User: A cysteine, flanked by a valine and a leucine, marks this nanobody's site on UPF0235 protein C8N29_101217, from Pseudomonadota.

The target is: MATEAIQQHGSDLVLNLHVQPNAARSEFVGLHGQALKVRLHAPPVDGKANDELCRFLAHIFAVNKKSVQLLSGETTRTKRVRVQNVVCLPPSIIKILQGVVS

The starting nanobody is: EVQLVESGGRLVRTGGSLRLSCAASGSISGIDQMGWFRQAPGKEREVVALILVDSGDAWHADFVKGRFTISRDNAKNTVYLQMNSLKPEDTAVYYCAAHEEEDRKYYWGQGTQVTVSS

How do they meet?

Advisor: All structures and binding outcomes here are computational estimates, and none has been measured. Numbering is sequential along each chain rather than by an antibody scheme.

The cysteine, target Cys88, lies against binder Gln33, Leu50 and His99. Beside it, target Val87 meets the binder's Phe37, Tyr106 and Trp108. CDR2 covers the target helix carrying Ile94 and Gln98, while CDR3 reaches target His59 and Ala62. This nanobody is the template until a variant improves on it.

User: Say what Gln33Ile with Tyr106Ile does to the interaction.

Advisor: The pair greatly loosens the predicted interaction. In the template, Gln33 of CDR1 rests on target Cys88 and hydrogen-bonds to the Leu89 backbone. Tyr106 of CDR3 touches target Ala62 and Val87 and bonds to the Ala62 backbone. Isoleucine side chains cannot form such bonds, but the variant has no reliable pose, and neither mutation can be blamed individually.

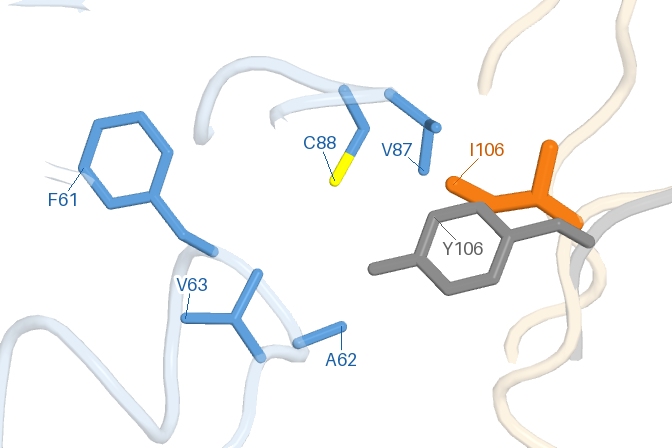
Tyr106Ile is overlaid on the template's pose near Ala62 and Val87, with the old side chain gray, the new one orange and target residues blue. In every panel, a dashed line is a polar contact in that particular model; some don't hold up in repeat predictions, and the text doesn't count them.

User: How's binding affected by Ala58Thr?

Advisor: It isn't, really, in the prediction. This CDR2 residue bonds to target Gln98 through its backbone. Threonine keeps that bond and adds a side-chain bond to the same glutamine, with no evident benefit, so the template keeps alanine.

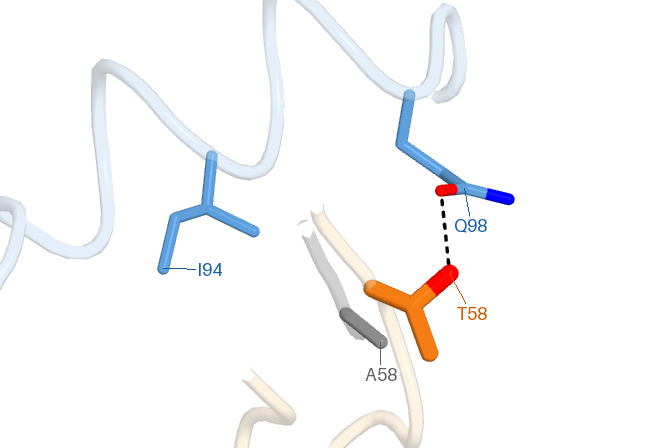
Ala58Thr is shown with target Ile94 and Gln98.

User: Would Leu50Arg be considered an affinity-maturing change?

Advisor: No, it severely erodes predicted affinity. Leu50 in CDR2 nestles against target Cys88 and Leu89, whereas the arginine variant finds no convincing placement. A long, charged side chain probably fits poorly on this nonpolar patch.

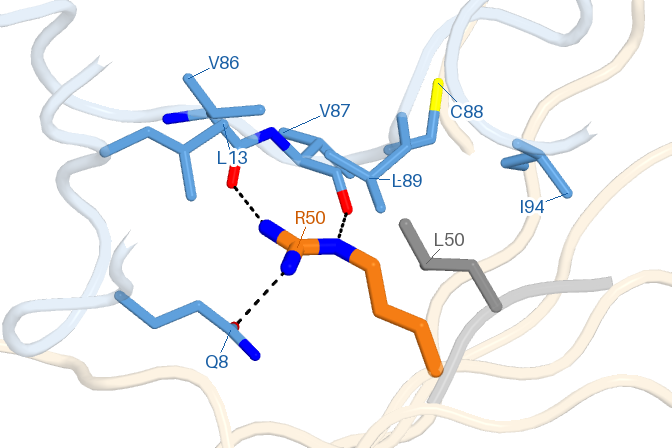
Leu50Arg is shown with target residues including Val87, Cys88 and Leu89.

User: Does the Leu52Pro variant retain less affinity than the template?

Advisor: Yes, it is predicted to retain far less. Leu52 in CDR2 covers Pro91, Ile94 and Lys95 on the target helix. Proline has less reach and restricts the backbone, either of which might explain why no dependable complex emerges.

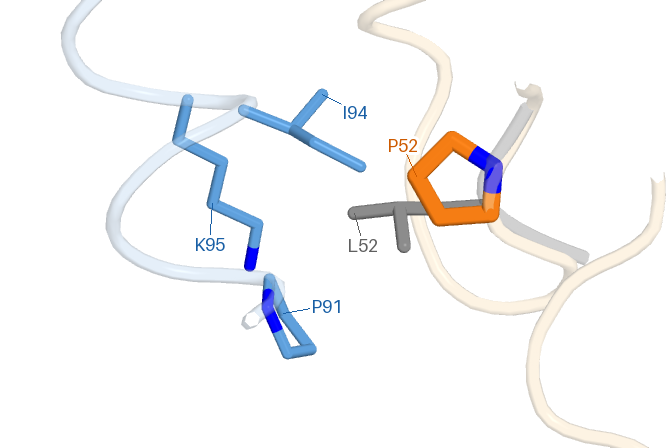
Leu52Pro is overlaid on the template's pose beside target Pro91, Ile94 and Lys95.

User: What do Arg104Lys and Tyr106Trp together do to the interaction?

Advisor: They loosen the modelled interaction drastically, leaving the pose uncertain. Arg104 in CDR3 lies on target His59 and Ala62, bonding to the histidine's backbone and side chain. Lysine keeps the charge but lacks arginine's broad hydrogen-bonding group, while tryptophan trades binder Tyr106's hydroxyl for a larger ring. Either could unsettle this edge of the site.

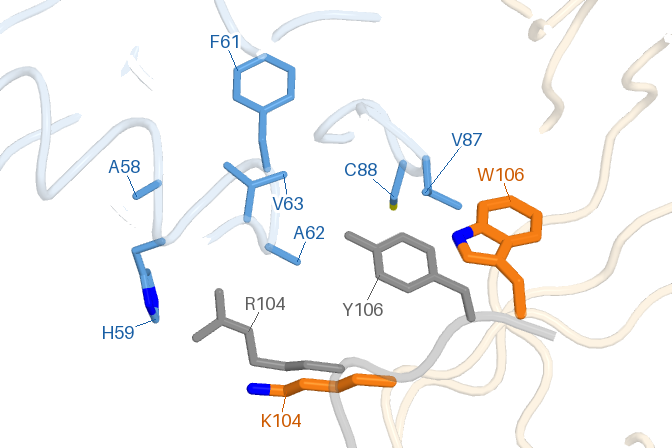
Arg104Lys and Tyr106Trp are shown near target His59, Ala62 and Val87.

User: How's binding affected by Gln33Val?

Advisor: Very negatively, according to the prediction. Valine is short and nonpolar, so it cannot reproduce glutamine's bond to the target Leu89 backbone. Its own contacts remain unresolved, but this variant shows that changing position 33 alone is enough for a large loss.

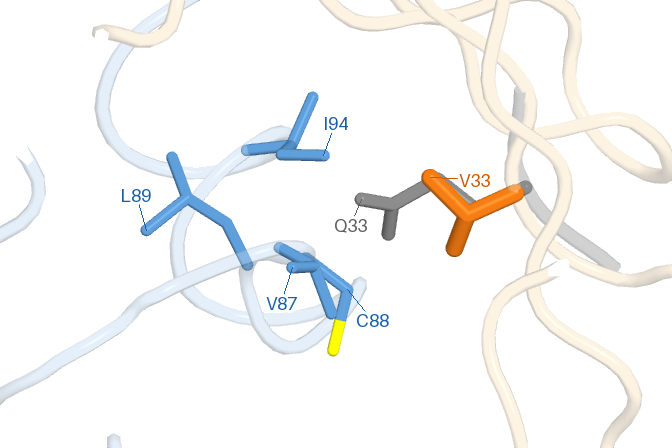
Gln33Val is overlaid on the template's pose near target Cys88 and Leu89.

User: Would Arg104Tyr count as affinity-maturing?

Advisor: No, it erodes computed affinity. Tyrosine still leans on target His59 and Ala62, but the hydrogen bonds to His59 disappear. That suggests arginine's polar end contributes something that covering the surface does not replace.

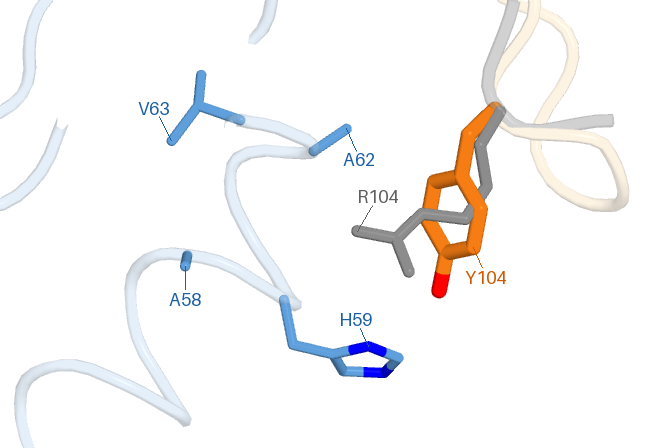
Arg104Tyr is shown with target Ala58, His59, Ala62 and Val63.

User: Does the Gln33Phe variant retain less affinity than the template?

Advisor: Yes, its expected affinity is much lower, and it has no well-defined binding position. A phenyl ring might seem suited to target Cys88 and Leu89, but it is bulky and offers no hydrogen bond to their backbone.

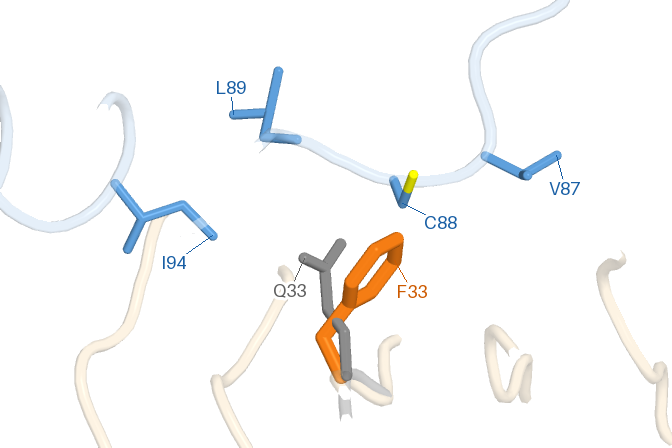
Gln33Phe is overlaid on the template's pose beside target Val87, Cys88 and Leu89.

User: Say what Gln33Tyr does to the interaction.

Advisor: It sharply loosens the predicted interaction, with no trustworthy pose to inspect. Tyrosine can hydrogen-bond, but its hydroxyl sits beyond a rigid ring. Reaching the target Leu89 backbone probably depends on glutamine's geometry as well as its polarity.

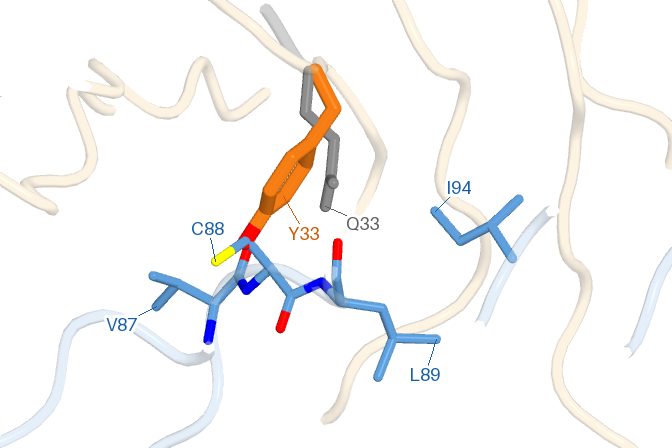
Gln33Tyr is overlaid on the template's pose near target Cys88, Leu89 and Ile94.

User: How's binding affected by Ser55Met with Ala58Leu?

Advisor: Predicted binding suffers badly. In the template's CDR2, Ser55 only grazes target Lys95, and the Ala58 backbone bonds to target Gln98. Larger nonpolar side chains might distort this loop, but the variant cannot be placed reliably and the mutations' effects cannot be separated.

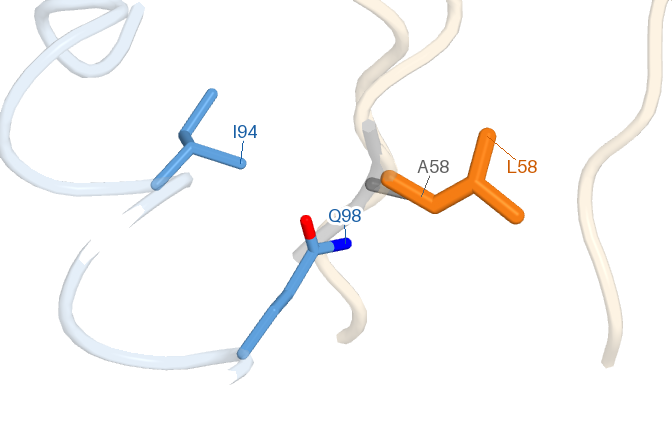
Ala58Leu is shown with target Ile94 and Gln98.

User: Would Leu52Tyr with Asp57Asn be an affinity-maturing change?

Advisor: No, the pair heavily erodes modelled affinity. Binder Leu52 fits against target Pro91, Ile94 and Lys95, with binder Asp57 against Gln98 of the same helix. Tyrosine may crowd that helix, and asparagine removes a charge, but without a credible complex the cause stays open.

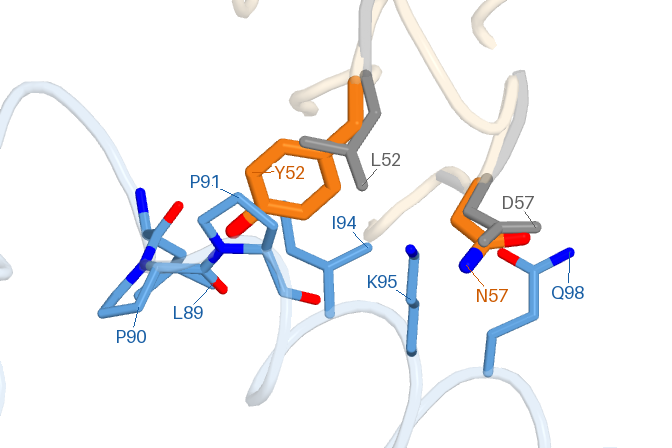
Leu52Tyr and Asp57Asn are overlaid on the template's pose along target Pro91, Ile94, Lys95 and Gln98.

User: Does the Asp57Ile variant retain less affinity than the template?

Advisor: Yes, it is predicted to retain less. Isoleucine keeps the contact with target Gln98 and also reaches Val100, so lost packing does not explain the result. Aspartate may better suit the loop's shape or its exposure to water.

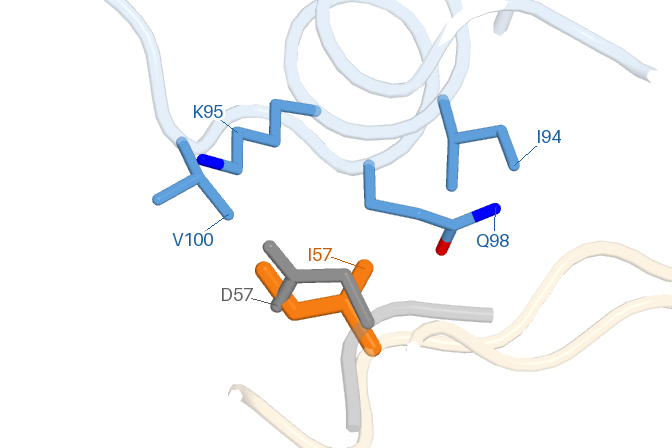
Asp57Ile is shown near target Gln98 and Val100.

User: What do Asp32Leu and Ala58Thr together do to the interaction?

Advisor: They tighten the predicted interaction, and both pass into the template. Position 32 in CDR1 has no persistent target contact before or after, and Thr58 keeps the backbone bond to target Gln98. Since Ala58Thr alone is neutral, replacing Asp32 seems to matter, by itself or in combination. An indirect effect on neighbouring Gln33 is possible, though the contacts do not show one.

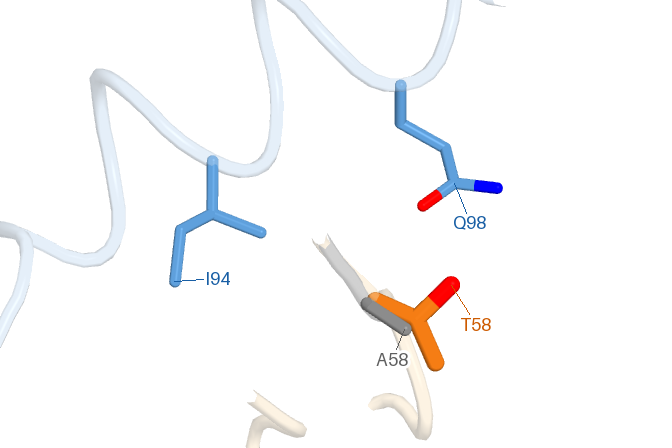
Ala58Thr is shown beside target Ile94 and Gln98.

User: On that template, how's binding affected by Leu32Ile with Gln33Met?

Advisor: Very negatively in the prediction, which settles on no clear pose. Binder Leu32 has no lasting target contact to lose, while methionine resembles glutamine in length but lacks the amide that bonds to target Leu89. That fits the other losses at position 33, although Leu32Ile may contribute.

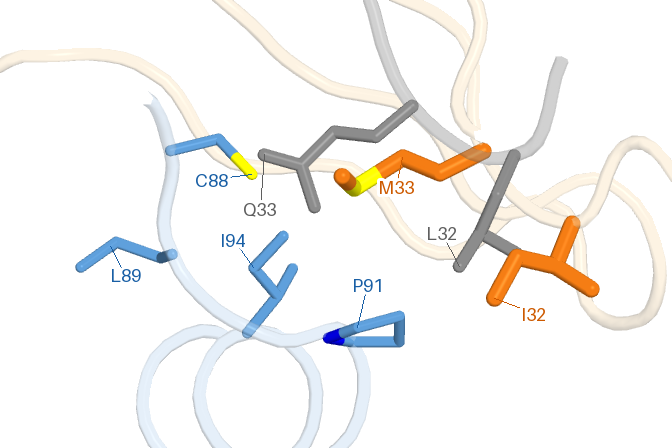
Leu32Ile and Gln33Met are shown near target Cys88, Leu89 and Pro91.

User: Would Leu32Thr be considered affinity-maturing?

Advisor: Yes, it matures predicted affinity, and Thr32 joins the template. Neither leucine nor threonine consistently touches the target, so the contacts leave this gain unexplained. A small, uncharged polar residue may simply suit CDR1 better here.

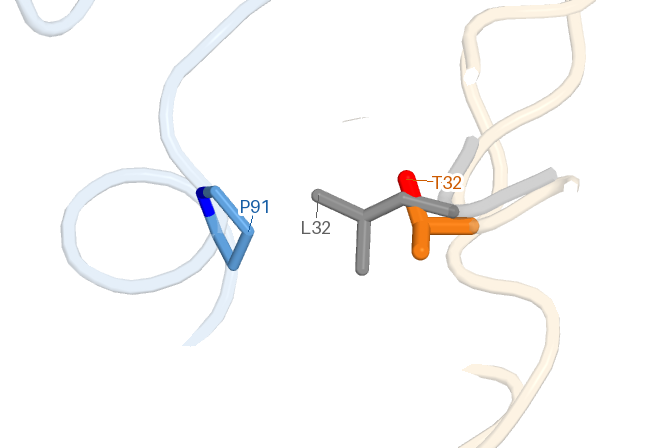
Leu32Thr is shown with target Pro91.

User: Does a variant with Trp59Leu and Tyr106Trp retain less affinity than the template?

Advisor: Yes, its computed affinity is far lower, and its placement is uncertain. Trp59 in CDR2 spans target Leu89, Ile94 and Leu97, a hydrophobic surface that leucine would probably cover less fully. Binder Tyr106 now lies against target Ala62, Val87 and Cys88, where tryptophan may be too large. Both variants containing Tyr106Trp fare badly, but neither isolates it.

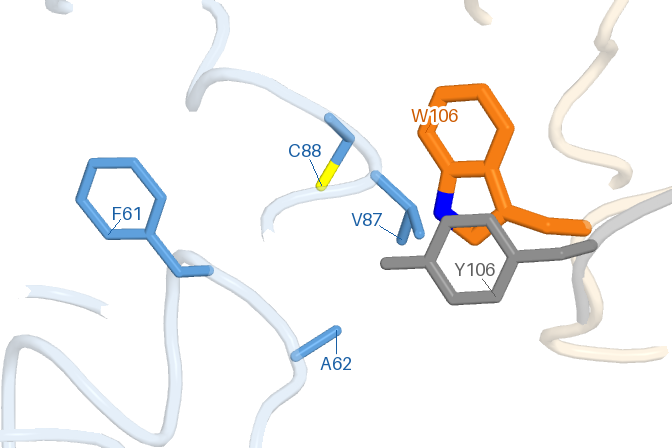
Tyr106Trp is overlaid on the template's pose near target Ala62, Val87 and Cys88.

User: Say what Tyr106Thr does to the interaction.

Advisor: It tightens the modelled interaction and enters the template. Threonine keeps the contact with target Val87 while giving up Ala62 and Cys88, and framework Glu44 gains packing against target Ser11. The smaller side chain may let the nanobody settle more comfortably. Isoleucine is also smaller than tyrosine, but its earlier pairing with Gln33Ile obscures its own effect.

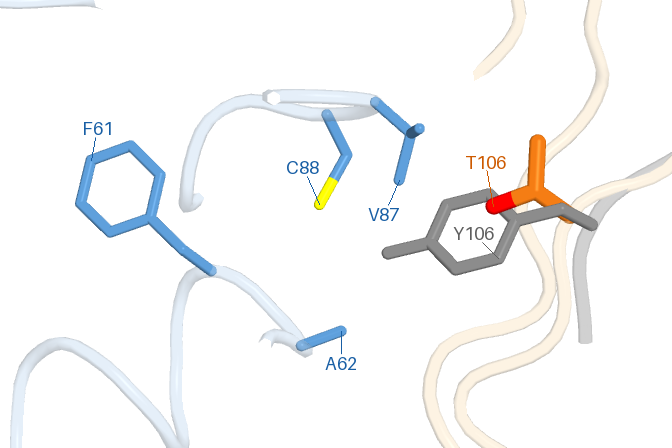
Tyr106Thr is shown with target Phe61, Ala62, Val87 and Cys88.

User: Which variant ranks best overall?

Advisor: The one carrying Asp32Thr, Ala58Thr and Tyr106Thr relative to the start. Its predicted binding is far better than the starting nanobody's, and its interface is modelled with confidence.

Its sequence is: EVQLVESGGRLVRTGGSLRLSCAASGSISGITQMGWFRQAPGKEREVVALILVDSGDTWHADFVKGRFTISRDNAKNTVYLQMNSLKPEDTAVYYCAAHEEEDRKTYWGQGTQVTVSS

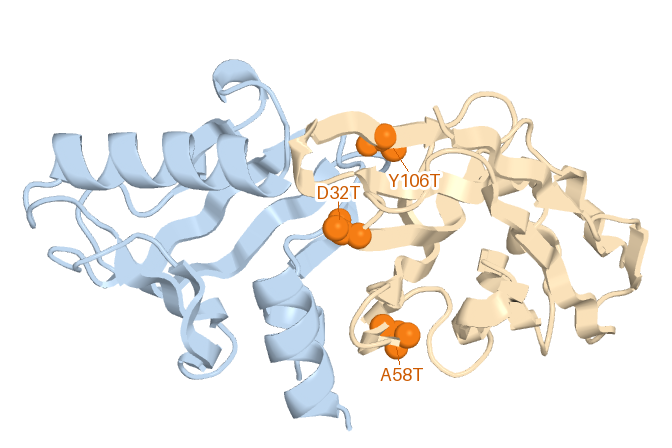
The final complex shows the target in pale blue and the binder in pale orange, with Asp32Thr, Ala58Thr and Tyr106Thr as orange spheres.

User: What does this target want from a binder?

Advisor: The predictions favor nonpolar cover for target Val87, Cys88, Leu89 and Ile94, together with well-placed hydrogen bonds. Single mutations make the clearest case for binder Gln33, whose amide reaches the target Leu89 backbone, and for Leu50 and Leu52, which pack against the loop and helix. They also support Arg104, bonding to target His59, and Asp57, beside target Gln98.

Binder Trp59 covers target Leu89 and Ile94, though it is never changed alone. Binder Phe37 and Trp108 meet target Val87, His99 meets Cys88, and Glu44 and the Val47 backbone bond to target Ser11 and Gln8 respectively. Those roles rest on the modelled structure only.

Threonine is favored at binder positions 32 and 106 and tolerated at 58. The predictions argue against nonpolar or aromatic replacements at 33, arginine at 50, proline at 52, isoleucine at 57 and tyrosine at 104. More contact is not always an advantage: they favor preserving the hydrophobic centre and its polar anchors, with less bulk at position 106.